Target, the [ribosomal protein bS18]-alanine N-acetyltransferase from unclassified Porticoccaceae: MKYSKSISSIRPMIIADIESVFGIEKVNSPSAWSLKQFSESLQCINVLTVNDAVIGFVSVLEAAGQAELQNISIHPDFHGLGYGELLLRDAIETLSSDTKQLYLEVRVSNFSAIRLYKKLGFKDVGNRKDYYATEFGREDAILMSLGVIS

Starting design, a 92-residue minibinder: SPSRLRVREVDEIEEAWELFKEFVGEIEPDEEEADRLLAELGNDAEAFADRVARDVSENGRARYSVRNGGNYAVFRARPEGGRLRYRIELRV

In silico complex, binder last:
């Protein structure tokens, strides 16, 4: 029921958002991006706001007919409410018309993200063994790709 | 149950506003609560159009979503061919 009714928006990230975005990243990621990475990537990042508070972000880098989903995170209090899907659909829909493929890498243990990516049509295209650090070792990444029809 | 997606694309901001309100009303039938959810964006078509124009000018586009539980209505505006195009979606 909490946050069951809300209004949200998606807009480009600005400098003022850095602390909020970093806070979300730190809570969600074992290998969080640094403040420097966020400040250097502003042009690639959109934020999702609810009641003017930043609760999620997505970073997409586009080049030469391809795009990479570099990072996507939703504040834990807002998990399971469909905001990840809203944000990812927006990222796909705002790709330039020249972009034909969107790629990502995801931890094999991130079941909810993988389920979302498959729901949106991403397909497994590879595996990178021991790619990500964990608390007690390493885990594989699944590589996924989405064909984008403009 | 399977979700339903309805999409409308229009060229006029006042029509887009009316469609967006209609879709919000489908996911929130309580008129006072629907008005409360929309109030942040504006209380009438003129206020909404001003908000959209500002957001497009500053961000290159506008995108708003109203959600009630697992259902949502989405408004999008973006430049296309020298004018704004509006897309309104309902997912229930």
């Amino acid at each position: 029921m909490k946050y069951s009714k809300s209004i949200s928006s998606i807009r480009p990230m600005i400098i003022a958002d850095i602390e909020s975005v970093f806070g979300i990243e730190k809570v969600n990621s074992p290998s969080a991006w640094s403040l420097k990475q966020f400040s250097e990537s502003l042009q690639c990042i959109n934020v999702l706001t609810v009641n003017d508070a930043v609760i999620g972000f997505v970073s997409v880098l586009e080049a030469a007919g391809q795009a990479e989903l570099q990072n996507i995170s939703i504040h834990p209090d807002f998990h399971g409410l469909g905001y990840g899907e809203l944000l990812l659909r927006d990222a796909i829909e705002t790709l330039s018309s020249d972009t034909k493929q969107l790629y990502l890498e995801v931890r094999v243990s991130n079941f909810s993200a993988i389920r979302l990516y498959k729901k949106l049509g991403f397909k497994d295209v590879g595996n990178r063994k021991d790619y990500y650090a964990t608390e007690f070792g390493r885990e594989d990444a699944i590589l996924m790709s989405l064909g984008v029809i403009s | 149950s399977p979700s339903r997606l309805r999409v409308r694309e229009v060229d006029e901001i006042e029509e887009a506003w009316e469609l967006f309100k209609e879709f919000v009303g489908e996911i929130e039938p309580d008129e006072e609560e629907a008005d409360r959810l929309l109030a942040e964006l504006g209380n009438d078509a003129e206020a909404f159009a001003d908000r959209v124009a500002r957001d497009v000018s500053e961000n290159g586009r506008a995108r708003y979503s109203v959600r009630n539980g697992g259902n949502y209505a989405v408004f999008r505006a973006r430049p296309e061919g020298g004018r704004l195009r509006y897309r309104i979606e309902l997912r229930v």

The site runs from a target loop, S4 to I7, into a strand, S8 to P12, and includes a helical face bearing Y83, L86, R89, D90 and E93. The binder's second strand pairs with the target strand, its second helix lies against the loop, and side chains from its sheet face the helix. Every structure and outcome here comes from prediction, and nothing has been measured.

## R76N

What happens when R76N puts a short, neutral amide on the binder's third strand? The replacement is computed to be favorable, and this mutant becomes the working design. R76 forms a salt bridge with target E93, whereas N76 has no steady partner, and binder R61 also loses its hydrogen bond to target N46. These losses do not explain the improvement.

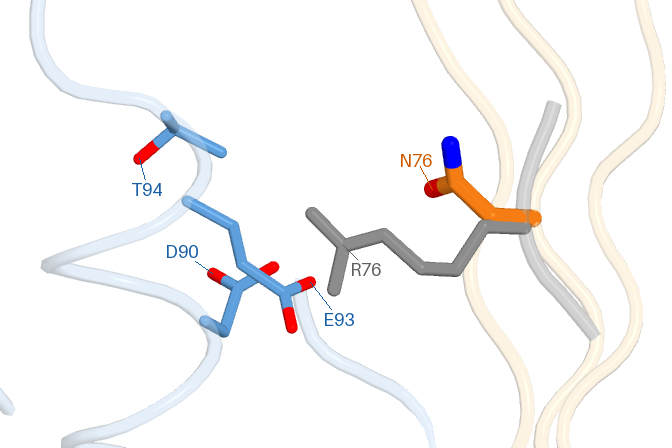
R76N near target D90, E93 and T94, with the old side chain gray, the new one orange and target residues blue. Each close-up shows one of several predicted models, with close polar atoms joined by dashes; the text counts only contacts that most of the models share.

## E28H

Does removing a negative charge from a binder loop with E28H matter? The computed effect is neutral, so E28 stays. Its salt bridge with target K5 gives way to a glancing contact from histidine. Elsewhere, binder E40 gains a hydrogen bond to the target backbone at I7 while binder R67 loses one at S4, so the changes may offset each other.

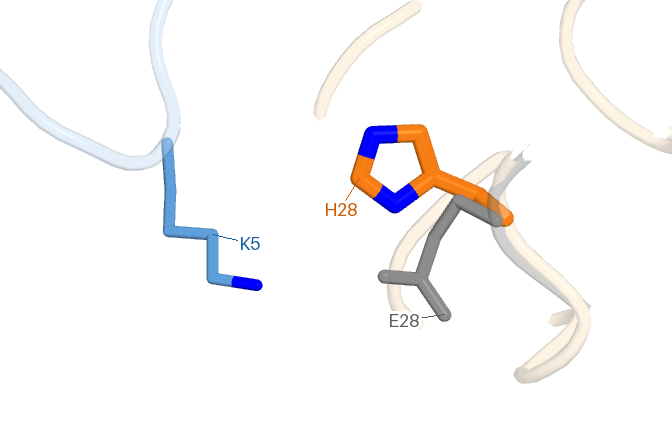
E28H beside target K5.

## E33R

How does a charge reversal in the binder's second helix, E33R, fare? It is computed to make little difference and is not kept. E33 rests against target K5, and arginine brings a like charge near that lysine. Any repulsion seems mild, perhaps because both side chains are flexible.

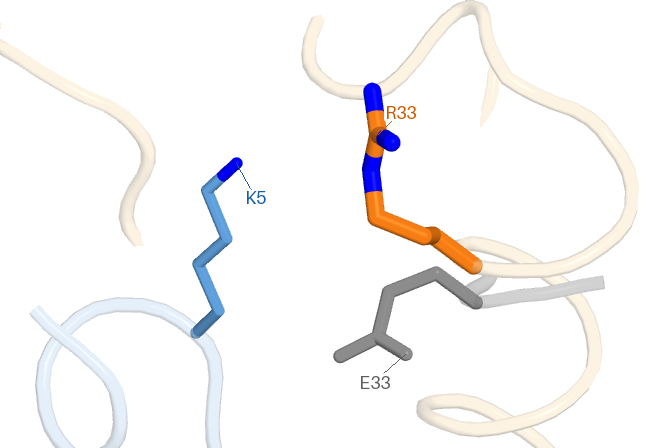
E33R beside target K5.

## E33W

What about a large aromatic ring at the same position, E33W? This replacement is computed to be unfavorable, and the working design keeps E33. Glutamate lies against target K5, but the mutant cannot be placed reliably on the target, so there are no trustworthy new contacts to interpret.

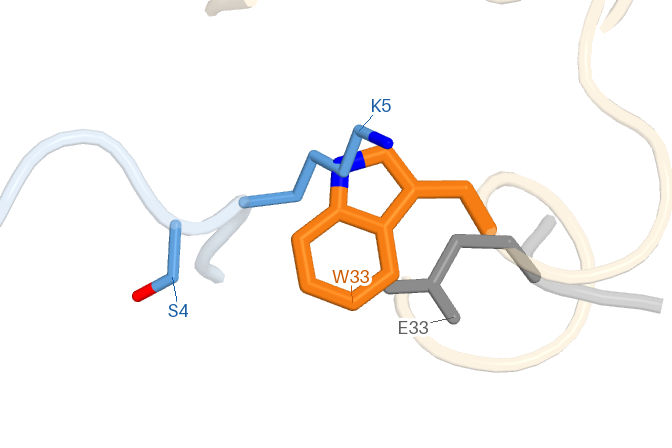
E33W laid onto the working design's pose, with target S4 and K5.

## L37R

Can the binder's second helix trade a hydrophobic side chain for a charged one through L37R? The trade is computed to be unfavorable, and L37 remains. Leucine sits against target K5 and S6, while arginine keeps the K5 contact and hydrogen-bonds to the backbone of target S4 and K5. Those bonds may not repay the cost of confining a long, positive side chain beside a lysine.

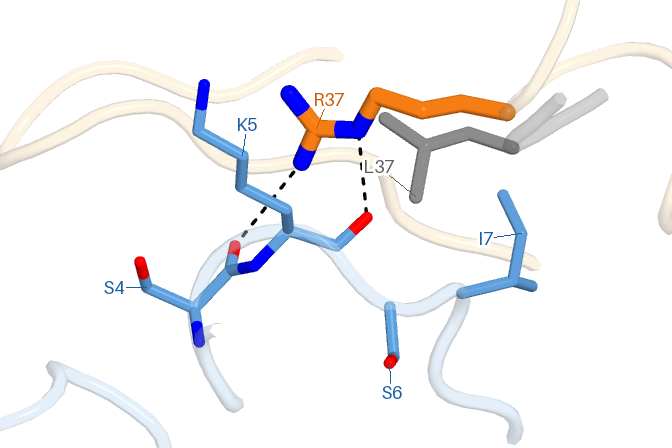
L37R with target S4, K5, S6 and I7.

## S65T

Is anything changed by S65T, which adds a methyl group on the binder's second strand? The mutant is computed to be about level with the working design, which keeps serine. Both residues pair backbone to backbone with target S8 and touch target L86. Threonine generally suits strands, but here it finds no new partner.

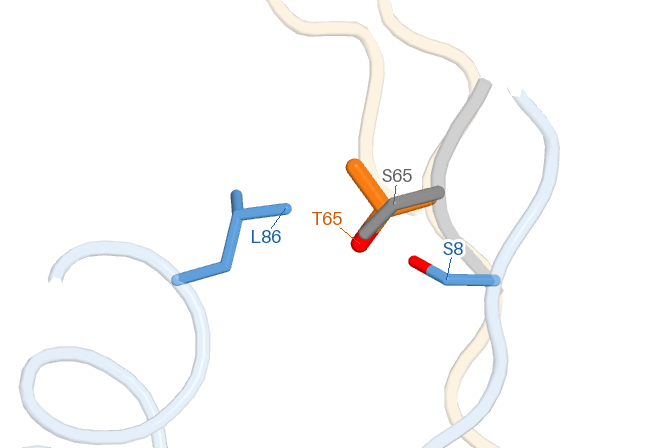
S65T with target S8 and L86.

## E33F

How does E33F, with a smaller ring than tryptophan's, do in the binder's second helix? It is computed to be strongly unfavorable and is set aside. Where E33 leans on target K5, the mutant yields no dependable binding arrangement. Since arginine is tolerated here, the trouble probably lies with aromatic side chains more than with losing the negative charge.

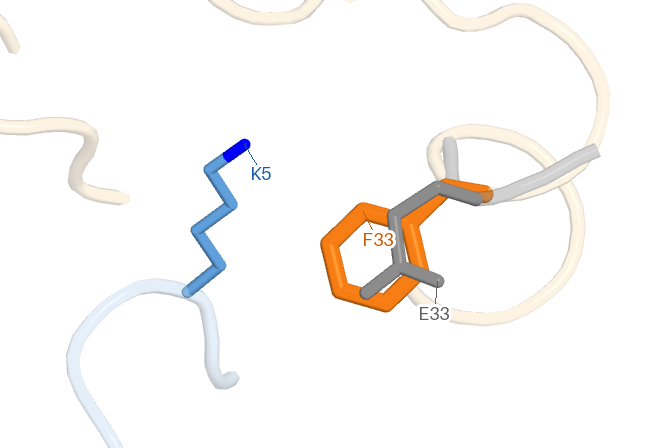
E33F beside target K5.

## R63Y

What follows when R63Y places an aromatic ring on the binder's second strand? The result is computed to be favorable, and Y63 joins N76 in the working design. Arginine contacts target I10 and forms salt bridges with target D90 and E93. Tyrosine gives up the bridges, but keeps the backbone pairing with I10, still lies against I10 and D90, and adds packing and a backbone hydrogen bond at target S9.

Farther along, binder R67 and G69 gain hydrogen bonds to the target backbone at Y3 and S4, although some packing is lost elsewhere. A flat ring may fit between the target's strand and helix better than a flexible, charged chain.

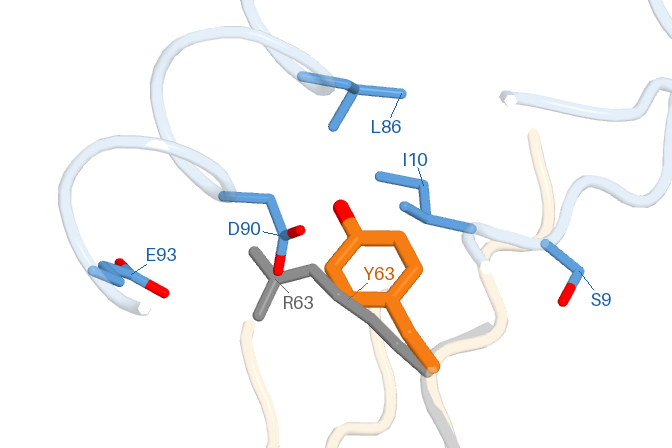
R63Y among target S9, I10, L86, D90 and E93.

## L37F

Suppose the binder's second helix carries a bulkier hydrophobic group, L37F: what then? The replacement is computed to be unfavorable, so leucine stays. In the working design L37 touches target I7. Phenylalanine reaches both K5 and I7 of the target, but binder V66 loses its own contact with I7. Together with L37R, this suggests that the position suits a side chain of moderate size.

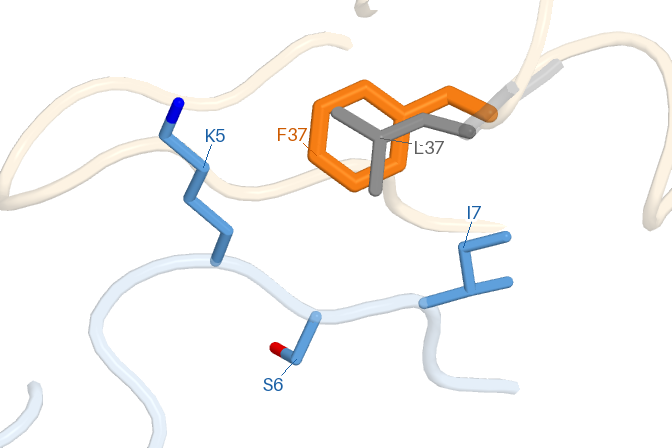
L37F with target K5, S6 and I7.

## L5A

Does trimming a side chain on the binder's first strand with L5A have an effect? The outcome is computed to be essentially unchanged, and L5 is retained. Neither leucine nor alanine holds a steady contact with the target, which fits a position outside the interface.

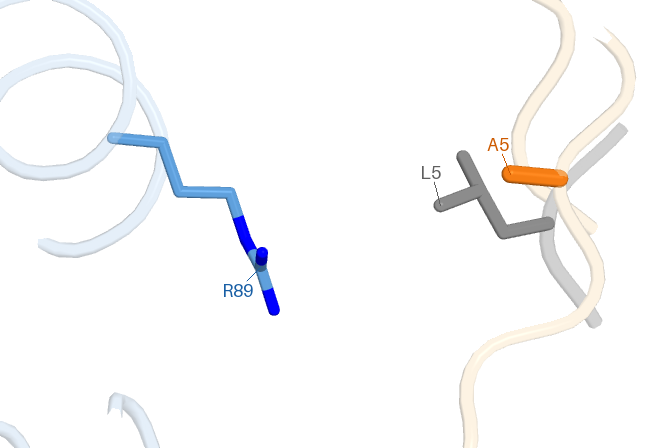
L5A shown with target R89.

## R67V

What does R67V, a short, branched residue on the binder's second strand, do? It is computed to be strongly favorable and enters the working design. Arginine hydrogen-bonds to target Y3, S6 and Y83 and lies against S4 and Y83. Valine keeps only the packing on Y83.

The surroundings shift too: binder L37 and E40 now meet target S6, E40 with a hydrogen bond, while binder L37 and V66 leave target I7 and binder G69 loses its backbone pairing with target S4. Valine's preference for strands and its compact hydrophobic surface may outweigh the lost hydrogen bonds.

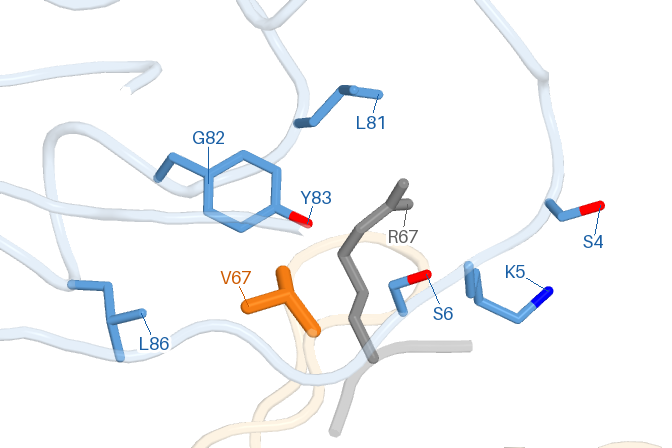
R67V with target S4, K5, S6, L81, G82, Y83 and L86.

## E33S

Where does a small polar residue in the binder's second helix, E33S, leave the design? The change is computed to be neutral and is not carried forward. E33 now only grazes target K5, and serine has no lasting contact, so there appears to be little to lose.

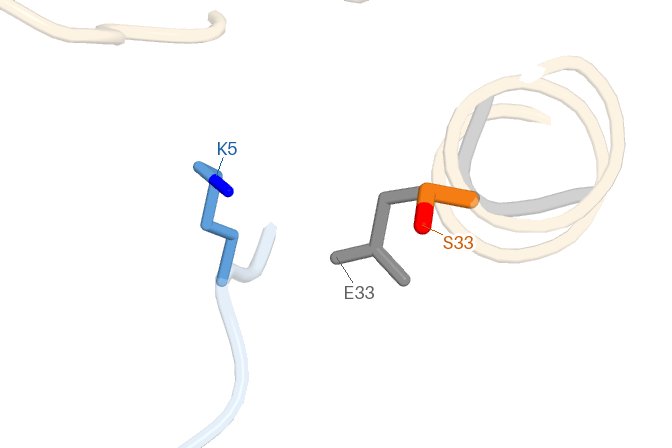
E33S beside target K5.

## E28V

How does the binder's loop respond to a hydrophobic replacement, E28V? Little change is computed, and the working design keeps E28. Valine loses the salt bridge with target K5, but binder E33 forms one instead. The two glutamates may be able to cover for each other.

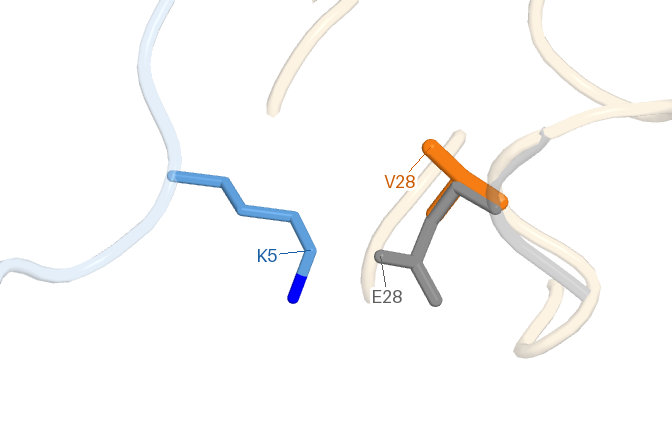
E28V beside target K5.

## Y64L

What comes of Y64L, which exchanges a ring for an aliphatic chain on the binder's second strand? This one is computed to be strongly unfavorable, and Y64 stays. Tyrosine presses against target I7, whereas leucine merely brushes target S8 and S9. Binder L37 moves from target S6 to I7, and binder E40 loses its hold on S6. Despite some gains elsewhere, the ring seems to be needed to cover I7 and keep the neighboring helix seated.

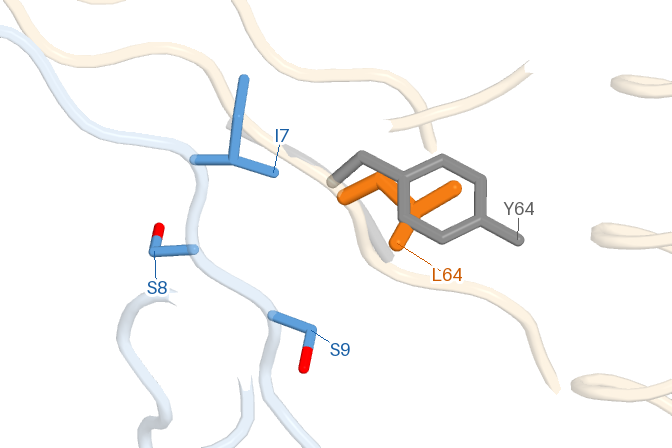
Y64L with target I7, S8 and S9.

## L41N

And if L41N puts a polar residue of similar size in the binder's second helix? The replacement is computed to be unfavorable and is not adopted. Both side chains touch target I7, but in the mutant binder E40 no longer packs against it. An amide is probably a poorer partner than leucine for that hydrophobic side chain.

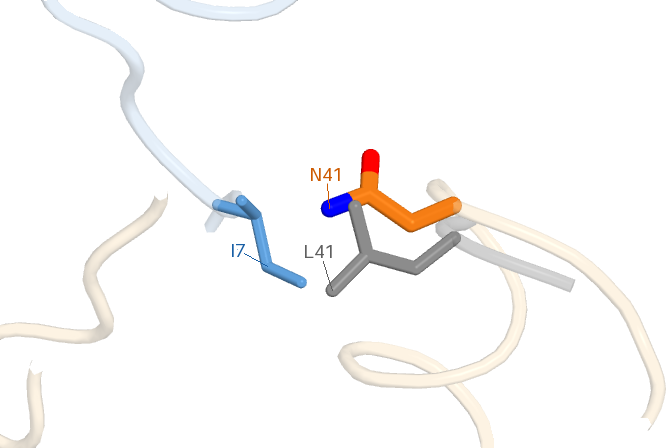
L41N beside target I7.

## What the target wants

The best design overall carries R76N, R63Y and R67V: SPSRLRVREVDEIEEAWELFKEFVGEIEPDEEEADRLLAELGNDAEAFADRVARDVSENGRAYYSVVNGGNYAVFNARPEGGRLRYRIELRV

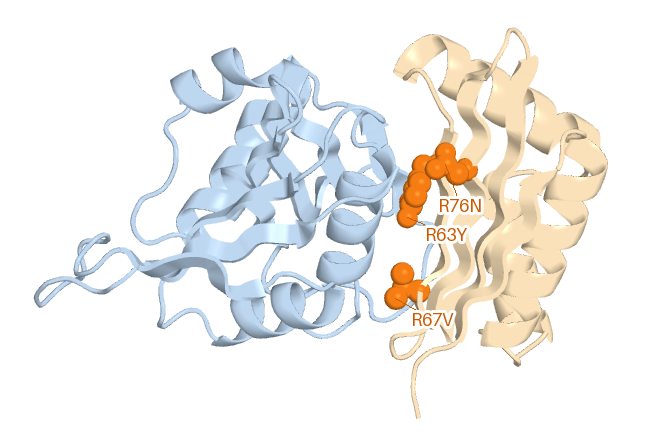
The final complex, with the target pale blue, the binder pale orange and the side chains changed by R76N, R63Y and R67V as orange spheres.

This design is computed to be far more favorable than the start, and its interface is predicted with confidence. The predictions favor a binder whose second strand pairs with the target backbone at S8, through serine or threonine at position 65, and offers uncharged packing surfaces around it. These are tyrosine at 63 against target S9, I10, L86 and D90, tyrosine at 64 against target I7, and valine at 67 against target Y83. On the binder's second helix they favor leucine at 37 and 41, against the target loop from K5 to I7.

Salt bridges are a weaker guide to predicted binding. Asparagine is preferred at binder position 76 despite a lost bridge, and position 28 tolerates losing its bridge to target K5. In the binder, the predictions argue against aromatic rings at 33, arginine or phenylalanine at 37, asparagine at 41, and leucine in place of the ring at 64.